# Shaping an antibody against a fungal cupin domain

A lysine stands out at this site, held by both a salt bridge and backbone hydrogen bonds from the starting antibody. It belongs to the target, an (S)-ureidoglycine aminohydrolase cupin domain-containing protein from leotiomyceta. All structures and binding effects here are predicted by computation, and none has been measured.

Target sequence: MSTSPLIKHNLSAAPSKSFGRVNLQSASLHNSTIQRVAIQPGGGWSADLKAQAGTDSCQKQHAGYVLSGTLGVRMDDGTEEHFGQGDVFGVAPGHDAWCVGDEEVVFVEWSAA

Starting antibody Fv: VH: EVQLVQSGAEVKKPGSSVKVSCKASGGSSSNYAISWVRQAPGQGLEWMGVIFPKSGSTNYAQKFQGRVTITADESTSTAYMELSSLRSEDTAVYYCARNDDLGGYFDSWGQGTLVTVSS VL: NFMLTQPHSVSESPGKTVTISCTRSSGSIDGQYVQWYQQRPGSAPTTVIYEDHLRPSGVPDRFSGSIDSSSNSASLTISGLKTEDEADYYCQSFDVSAKAQVFGGGTKLTVL

Structure prediction before any mutation:
Amino acid sequence: MSTSPLIKHNLSAAPSKSFGRVNLQSASLHNSTIQRVAIQPGGGWSADLKAQAGTDSCQKQHAGYVLSGTLGVRMDDGTEEHFGQGDVFGVAPGHDAWCVGDEEVVFVEWSAA
Amino acid sequence: EVQLVQSGAEVKKPGSSVKVSCKASGGSSSNYAISWVRQAPGQGLEWMGVIFPKSGSTNYAQKFQGRVTITADESTSTAYMELSSLRSEDTAVYYCARNDDLGGYFDSWGQGTLVTVSS
Amino acid sequence: NFMLTQPHSVSESPGKTVTISCTRSSGSIDGQYVQWYQQRPGSAPTTVIYEDHLRPSGVPDRFSGSIDSSSNSASLTISGLKTEDEADYYCQSFDVSAKAQVFGGGTKLTVL
Repeated sequence: MSTSPLIKHNLSAAPSKSFGRVNLQSASLHNSTIQRVAIQPGGGWSADLKAQAGTDSCQKQHAGYVLSGTLGVRMDDGTEEHFGQGDVFGVAPGHDAWCVGDEEVVFVEWSAA
Repeated sequence: EVQLVQSGAEVKKPGSSVKVSCKASGGSSSNYAISWVRQAPGQGLEWMGVIFPKSGSTNYAQKFQGRVTITADESTSTAYMELSSLRSEDTAVYYCARNDDLGGYFDSWGQGTLVTVSS
Repeated sequence: NFMLTQPHSVSESPGKTVTISCTRSSGSIDGQYVQWYQQRPGSAPTTVIYEDHLRPSGVPDRFSGSIDSSSNSASLTISGLKTEDEADYYCQSFDVSAKAQVFGGGTKLTVL
């Protein structure tokens, strides 16, 4: 955690890591980690991240904002929503997420560090 | 945040088994995995295996396959590691550690449990 | 399956900068995240870097992590060395094919 009173990062220039069709870029702020996520068509948590996670569904809590494309989210209880450009989302543990349609989805999300 | 508290030190004879507990407090047991990592005197860290408490799924390092059993009791937020057929080489500090991120990093560690195997 | 190789020991003076390397023996260092742990004598390890370059809350920004694809290695850099930084340091990454965590052999940092 930086102690500087003012922090700047450019997420698009941050080191990137790809897991199949999911590309992740991350930066730390004072009390949070901010992540830019890009998911290519056909990609998502089940398709690209599940094998490493070792769980039946994603167990992380997310809050975020969709920059472009459409993000699909399905909760373990079957509730499903799609989030387009400009939508904010809050997702509890126990879900799957994916790129809807044939356009890459790009969003930012955050969590407490 | 999450605190991991392990059971106390043990002295064991060769050929016996040991079961170490790791109790988590201050967090949800359904959102994380518990790994076991050991460290022999003067040596480095060695990963033994992991349990995902919600599903009960486990993975073990090949070196310990057949000798280690990792279990969890979700109702008490406690994980257990049992190592059988103990040898003097198994003398080590045994740590539990929590991981719930992609890539498997350990964001919380127990205090360690010394297991001494001697005759 | 792969190994992570670290120098056995490094030393440097207070106020200076040290870099500890972590070289992956097979497969790309870029393929999985690299973590770094600090362990003081008699204590449990603590995380100082995760996901290649991120710092957990409470870790000062004089600790930094980086990846060098050309040498297939990760590095932990500690600037402004303090005597309290004297510890053992371990890198760690995940082996997808073995579904296993891999630690480097550890590096003893001495601050003179």

Numbering runs sequentially along each chain, not by an antibody scheme. Binder residues carry VH or VL, and residues with no prefix are the target's.

## The heavy-chain loops and the light chain beside them

What do VH N31S in CDR-H1 and VH L102F in CDR-H3 do together? Predicted affinity stays about level, so the starting design remains the baseline, the best so far. VH Ser31 rests against Gln59, where the asparagine met Pro93. The larger VH Phe102 keeps leucine's contact with Leu49 and also reaches Phe19 and Leu24, but the pair shows no net benefit from covering more of this hydrophobic patch.

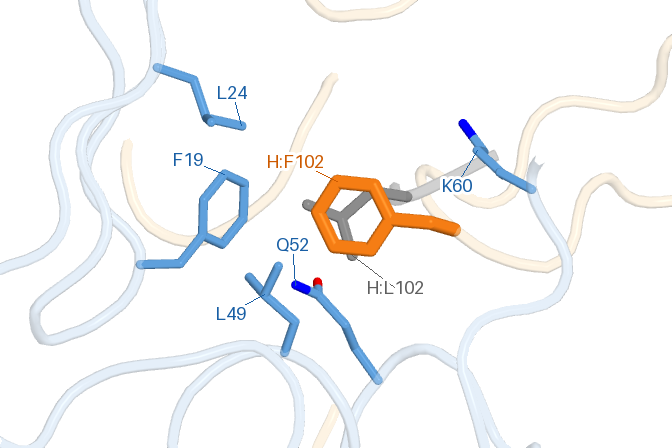
VH L102F near Phe19, Leu24 and Leu49, with the old side chain gray, the new one orange and target residues blue. In every panel, a dashed line is a polar contact in that particular model; the text counts only contacts that most of the models share.

How does the design respond to VH D101E in CDR-H3, VL D30Q in CDR-L1 and VL D52W in CDR-L2? It ranks far worse, and no reliable pose emerges. In the baseline, VH Asp101 grazes Lys60, VL Asp30 makes a backbone hydrogen bond to Lys17, and VL Asp52 forms a salt bridge with Lys17. Replacing that countercharge with bulky tryptophan is a plausible cause, though it is not tested alone.

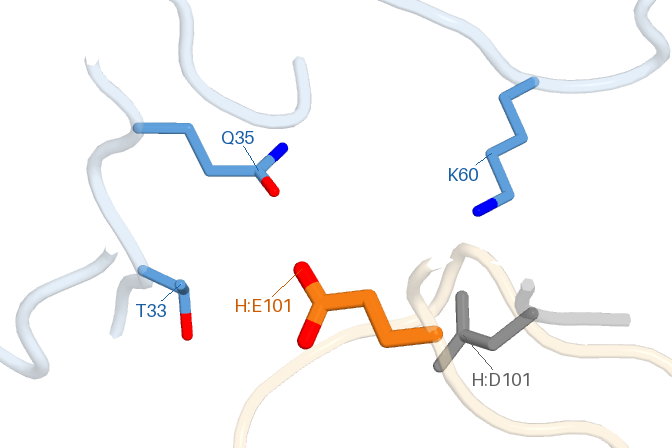
VH D101E with Thr33, Gln35 and Lys60.

What about the framework change VL Y50T? Predicted affinity falls. VL Tyr50 hydrogen-bonds to Thr33, whereas its replacement makes no lasting contact. Threonine also has a hydroxyl, but probably lacks the reach.

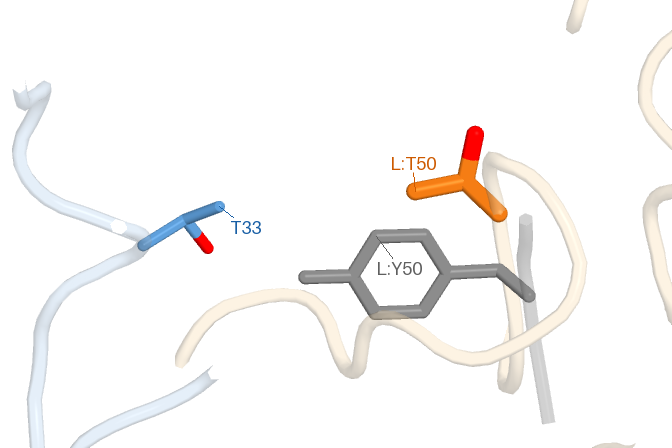
VL Y50T beside the target's Thr33.

What if VH L102F comes with VL F94Y in CDR-L3? This is a better predicted binder and becomes the baseline. VH Phe102 trades leucine's Leu49 contact for packing and a backbone-to-backbone hydrogen bond with Ala53. VL Tyr94 lies against Gln52, where phenylalanine had no stable partner, and VL Gln32 now packs there too. The first round hints that the tyrosine matters, but neither change is isolated.

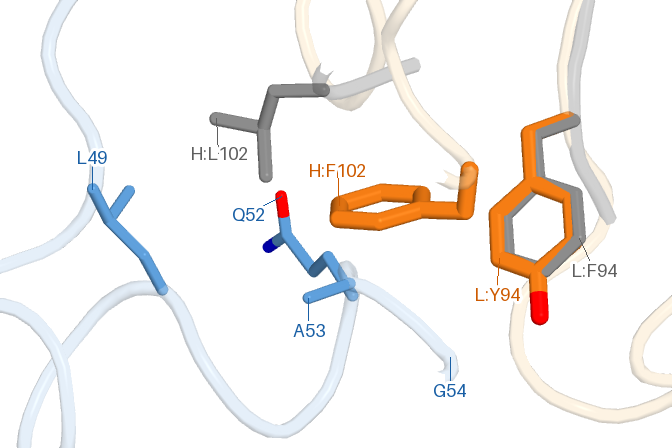
VH L102F and VL F94Y near Leu49, Gln52 and Ala53, with the old binder laid onto the new pose.

How do VH N31S, D101H and F102L fare together? They rank worse. VH Asn31 hydrogen-bonds to Gln59 in this baseline and VH Asp101 pairs with Lys60, while their replacements only brush the target. VH Leu102 meets Phe19 and Leu49 without the Ala53 bond, and VL His53 leaves Pro15. The lost polar contacts may share the blame.

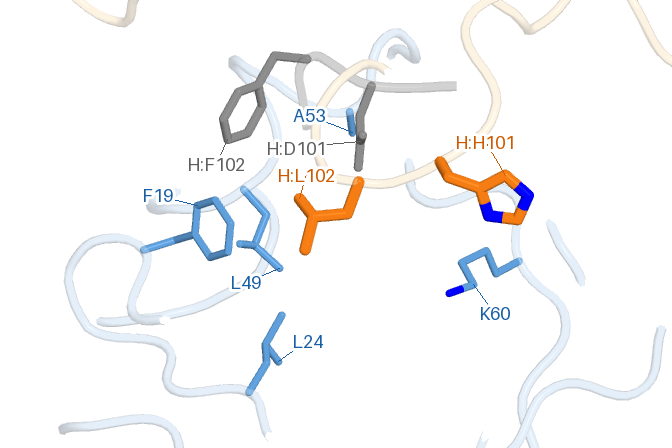
VH F102L and D101H near Phe19, Leu49, Ala53 and Lys60, with the old binder laid onto the new pose.

And VH F102T with VL L54F in CDR-L2? Predicted affinity falls sharply. The pose shifts, with VH Thr102 against Lys60 instead of Ala53 and VL Phe54 against Thr33 instead of Ser26 and Ala27. VL Tyr94 gains Ala51, but VL His53 loses Pro15. Either the small polar threonine or the added ring could be unseating the antibody.

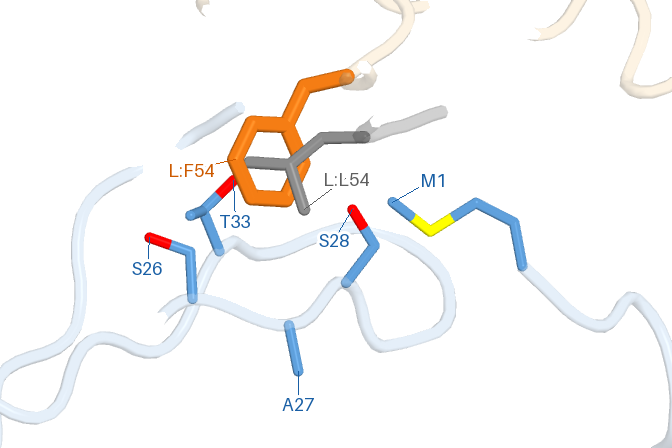
VL L54F among Ser26, Ala27, Ser28 and Thr33.

## Around Gln52, Lys17 and the neighboring strands

What follows from VL Q32S in CDR-L1? Predicted affinity rises, and the change joins the baseline. Serine keeps the backbone hydrogen bond to Lys17 and hydrogen-bonds to Gln52, where the glutamine was only packing. VH Gly103 and VL Gly31 also gain backbone bonds to Gln52, suggesting that a shorter side chain lets both loops settle around it.

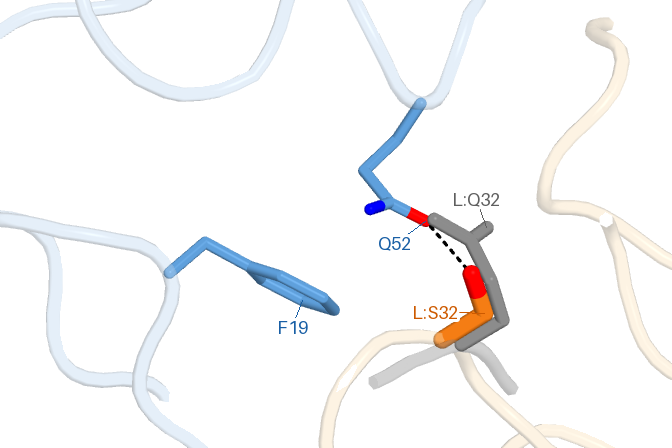
VL Q32S with Phe19 and Gln52.

Where do VH D100S in CDR-H3 and VL L54Q lead? The result is a poorer predicted binder. VL Gln54 gives up leucine's packing on Ser26 and Ala27, perhaps because a polar amide suits that strand less. In a shifted pose, VH Ser100 exchanges the Lys60 contact for a backbone bond to Gly54, and CDR-H1 gains contacts with Gly54 and Thr55. Meanwhile, CDR-H3 loses its Lys60 salt bridge and its hold on Ala53.

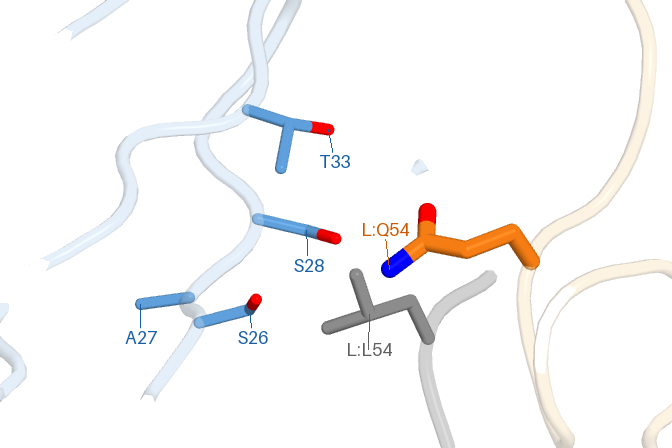
VL L54Q with Ser26, Ala27, Ser28 and Thr33.

What does VL D30F do alone? It ranks worse. The backbone bond to Lys17 survives, and VL Glu51 even gains a salt bridge with Lys60, so the contacts do not explain the decline.

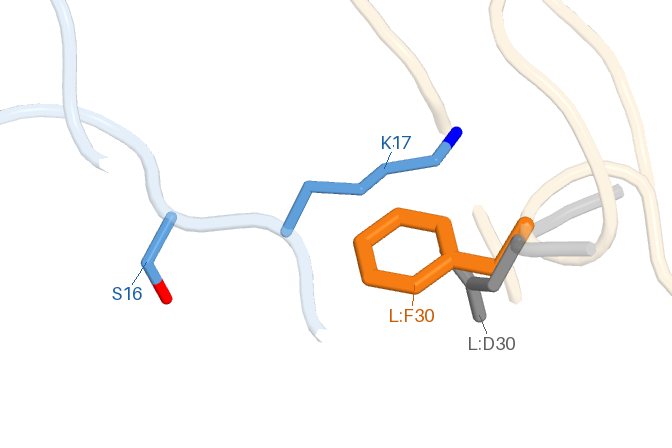
VL D30F beside Ser16 and Lys17.

How does VL S32T compare? Its predicted affinity is lower. Threonine keeps the backbone bond to Lys17, and VL Ile29 adds another, but serine's hydrogen bond to Gln52 disappears. The extra methyl group may keep the hydroxyl from pointing toward that partner.

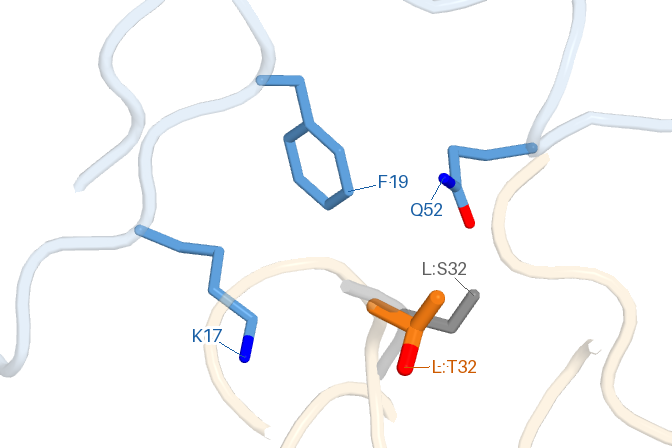
VL S32T with Lys17, Phe19 and Gln52.

## The Gly54 loop and the Phe19 patch

What comes of VH N31R together with VH S57R in CDR-H2? The design ranks about the same, and neither change is kept. VH Arg31 hydrogen-bonds to Gln59, which the asparagine only rests against in this baseline, and reaches Pro93. VH Arg57, like the serine before it, finds no consistent partner.

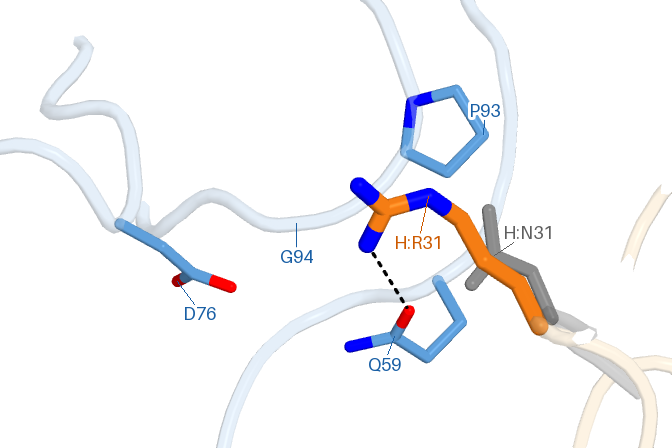
VH N31R near Gln59, Asp76 and Pro93.

What about VH D101H with VL D30S? Predicted affinity is essentially unchanged, so the baseline stays. VH His101 lies against Gln59, giving up Ala53 and the Lys60 salt bridge. CDR-H3 also loses backbone bonds to Gln52 and Ala53, while VH Ser29 gains a hydrogen bond to Gln61. VL Ser30 preserves the backbone bond to Lys17. Apparently neither acidic side chain is essential here.

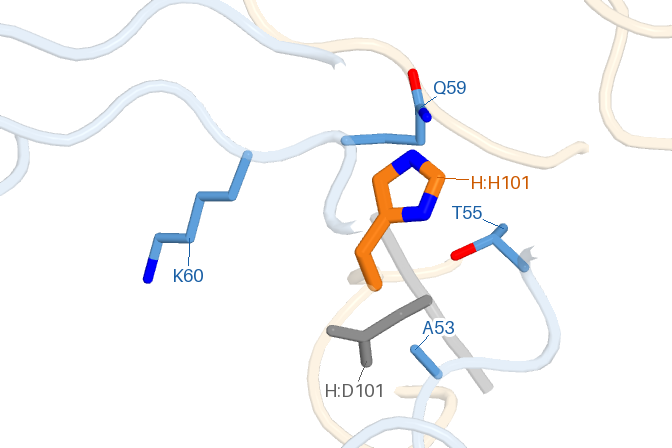
VH D101H with Ala53, Thr55, Gln59 and Lys60.

How do VH F52Y and S57R in CDR-H2 combine with VL Y33F in CDR-L1? They rank better and form the new baseline. VH Tyr52 covers Gly54 as well as Thr55. Unlike the serine, long VH Arg57 reaches Gly54, packing there and hydrogen-bonding to its backbone. VL Phe33 adds Leu24 to tyrosine's contacts with Lys17 and Phe19, plausibly because a ring without a hydroxyl suits this greasy patch.

CDR-H3 rearranges too. VH Phe102 gains Phe19 and Leu49 but loses its Ala53 bond, and VH Asp101 moves from Ala53 and Lys60 to Gln59. No single change can claim the improvement.

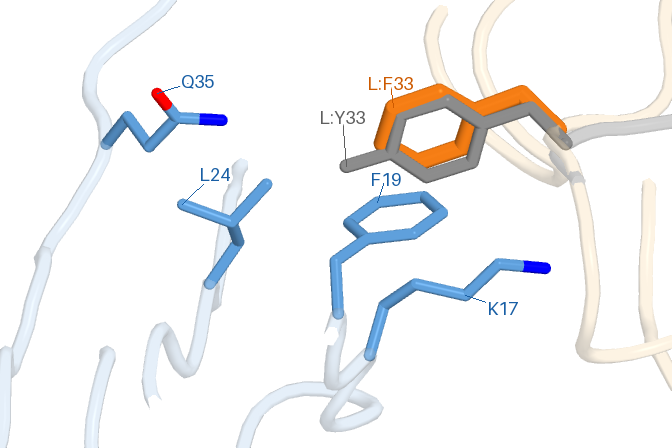
VL Y33F with Lys17, Phe19, Leu24 and Gln35.

What happens with VH D101N and VL F33P? Predicted affinity is much lower. VL Pro33 retains Phe19 but loses Lys17 and Leu24, and neighboring VL Ser32 loses its backbone bond to Lys17. VH Asn101 touches Thr55, Cys58 and Gln59 without aspartate's bond to the Gln59 backbone. New CDR-H3 contacts with Leu24 and Gln52 do not compensate. Proline may distort CDR-L1 as well as removing its aromatic ring, though both changes could contribute.

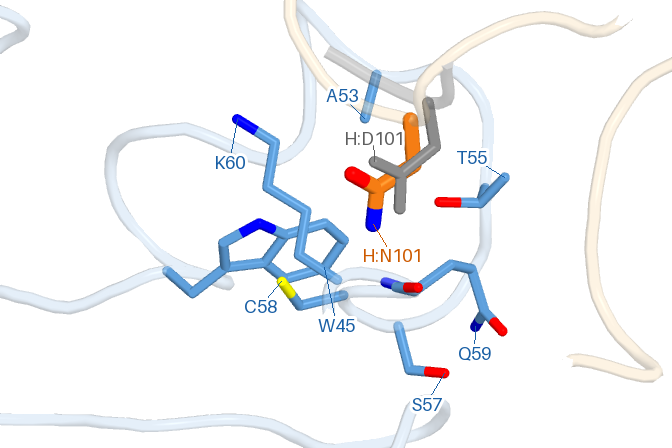
VH D101N near Thr55, Cys58, Gln59 and Lys60.

## CDR-L2 and its surroundings

What is the effect of VL S57L in CDR-L2? Predicted affinity holds about steady, and the change is not carried forward. Serine skims His30, Asn31 and Ala113, while leucine settles against Asn31. Nonpolar contact with this polar loop seems to add little.

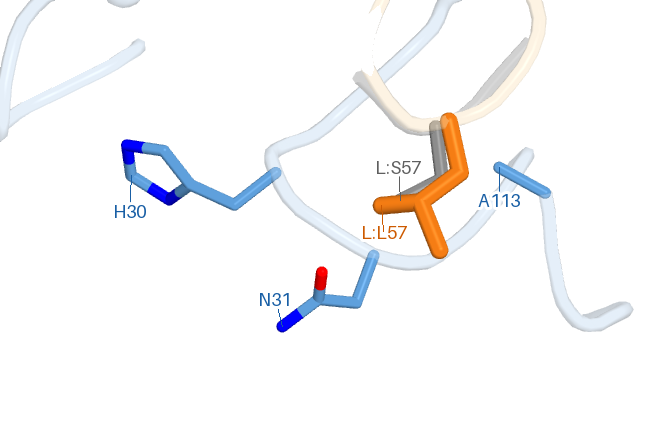
VL S57L with the target's His30, Asn31 and Ala113.

How does VL F33E fare alongside VL L54N? It makes a far poorer predicted binder, with no trustworthy pose. In the baseline, VL Phe33 lies against Lys17, Phe19 and Leu24, and VL Leu54 against Ser26, Ala27 and Thr33. Polar replacements probably forfeit that packing, even though glutamate could in principle pair with Lys17.

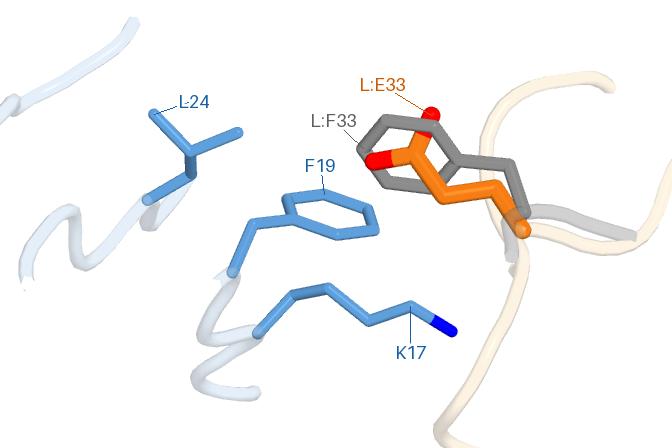
VL F33E near Lys17, Phe19 and Leu24, with the variant laid onto the earlier design's pose.

## The whole interface

The best design carries VH F52Y, S57R and L102F with VL Q32S, Y33F and F94Y. It ranks far better than the start, and its interface is confidently predicted.

Final sequence: VH: EVQLVQSGAEVKKPGSSVKVSCKASGGSSSNYAISWVRQAPGQGLEWMGVIYPKSGRTNYAQKFQGRVTITADESTSTAYMELSSLRSEDTAVYYCARNDDFGGYFDSWGQGTLVTVSS VL: NFMLTQPHSVSESPGKTVTISCTRSSGSIDGSFVQWYQQRPGSAPTTVIYEDHLRPSGVPDRFSGSIDSSSNSASLTISGLKTEDEADYYCQSYDVSAKAQVFGGGTKLTVL

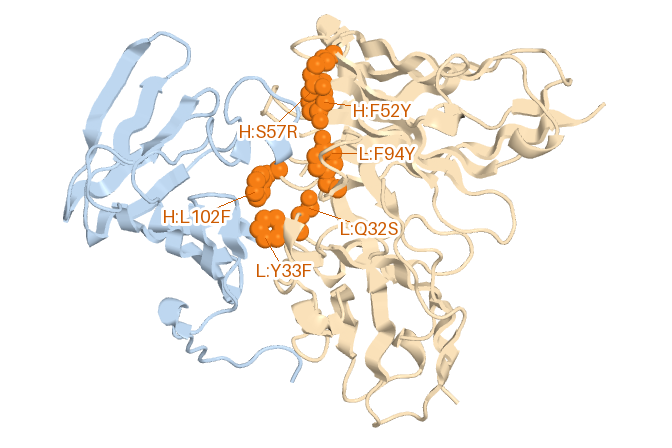
The final complex, with the target pale blue, the binder pale orange and side chains that differ from the start as orange spheres.

What does this target want from a binder? The predictions favor aromatic rings at VL 33 and VH 102 over Phe19, Leu24 and Leu49, and leucine at VL 54 along Ser26 and Ala27. Around Lys17, they favor acidic VL Asp52 and the backbone bonds of CDR-L1. Gln52 is best served by a small, unbranched hydroxyl at VL 32, with VL Tyr94 alongside, and Thr33 by the long reach of VL Tyr50. VH Tyr52 and VH Arg57 cover the Gly54 loop, while polar VH Asn31 and VH Asp101 engage Gln59. Among these preferences, only VL Ser32 and VL Tyr50 rest on changes made alone.

The predictions argue against threonine at VL 32 or VL 50 and phenylalanine at VL 30. They also disfavor combinations that put tryptophan at VL 52, proline or glutamate at VL 33, threonine at VH 102, or a ring or amide at VL 54.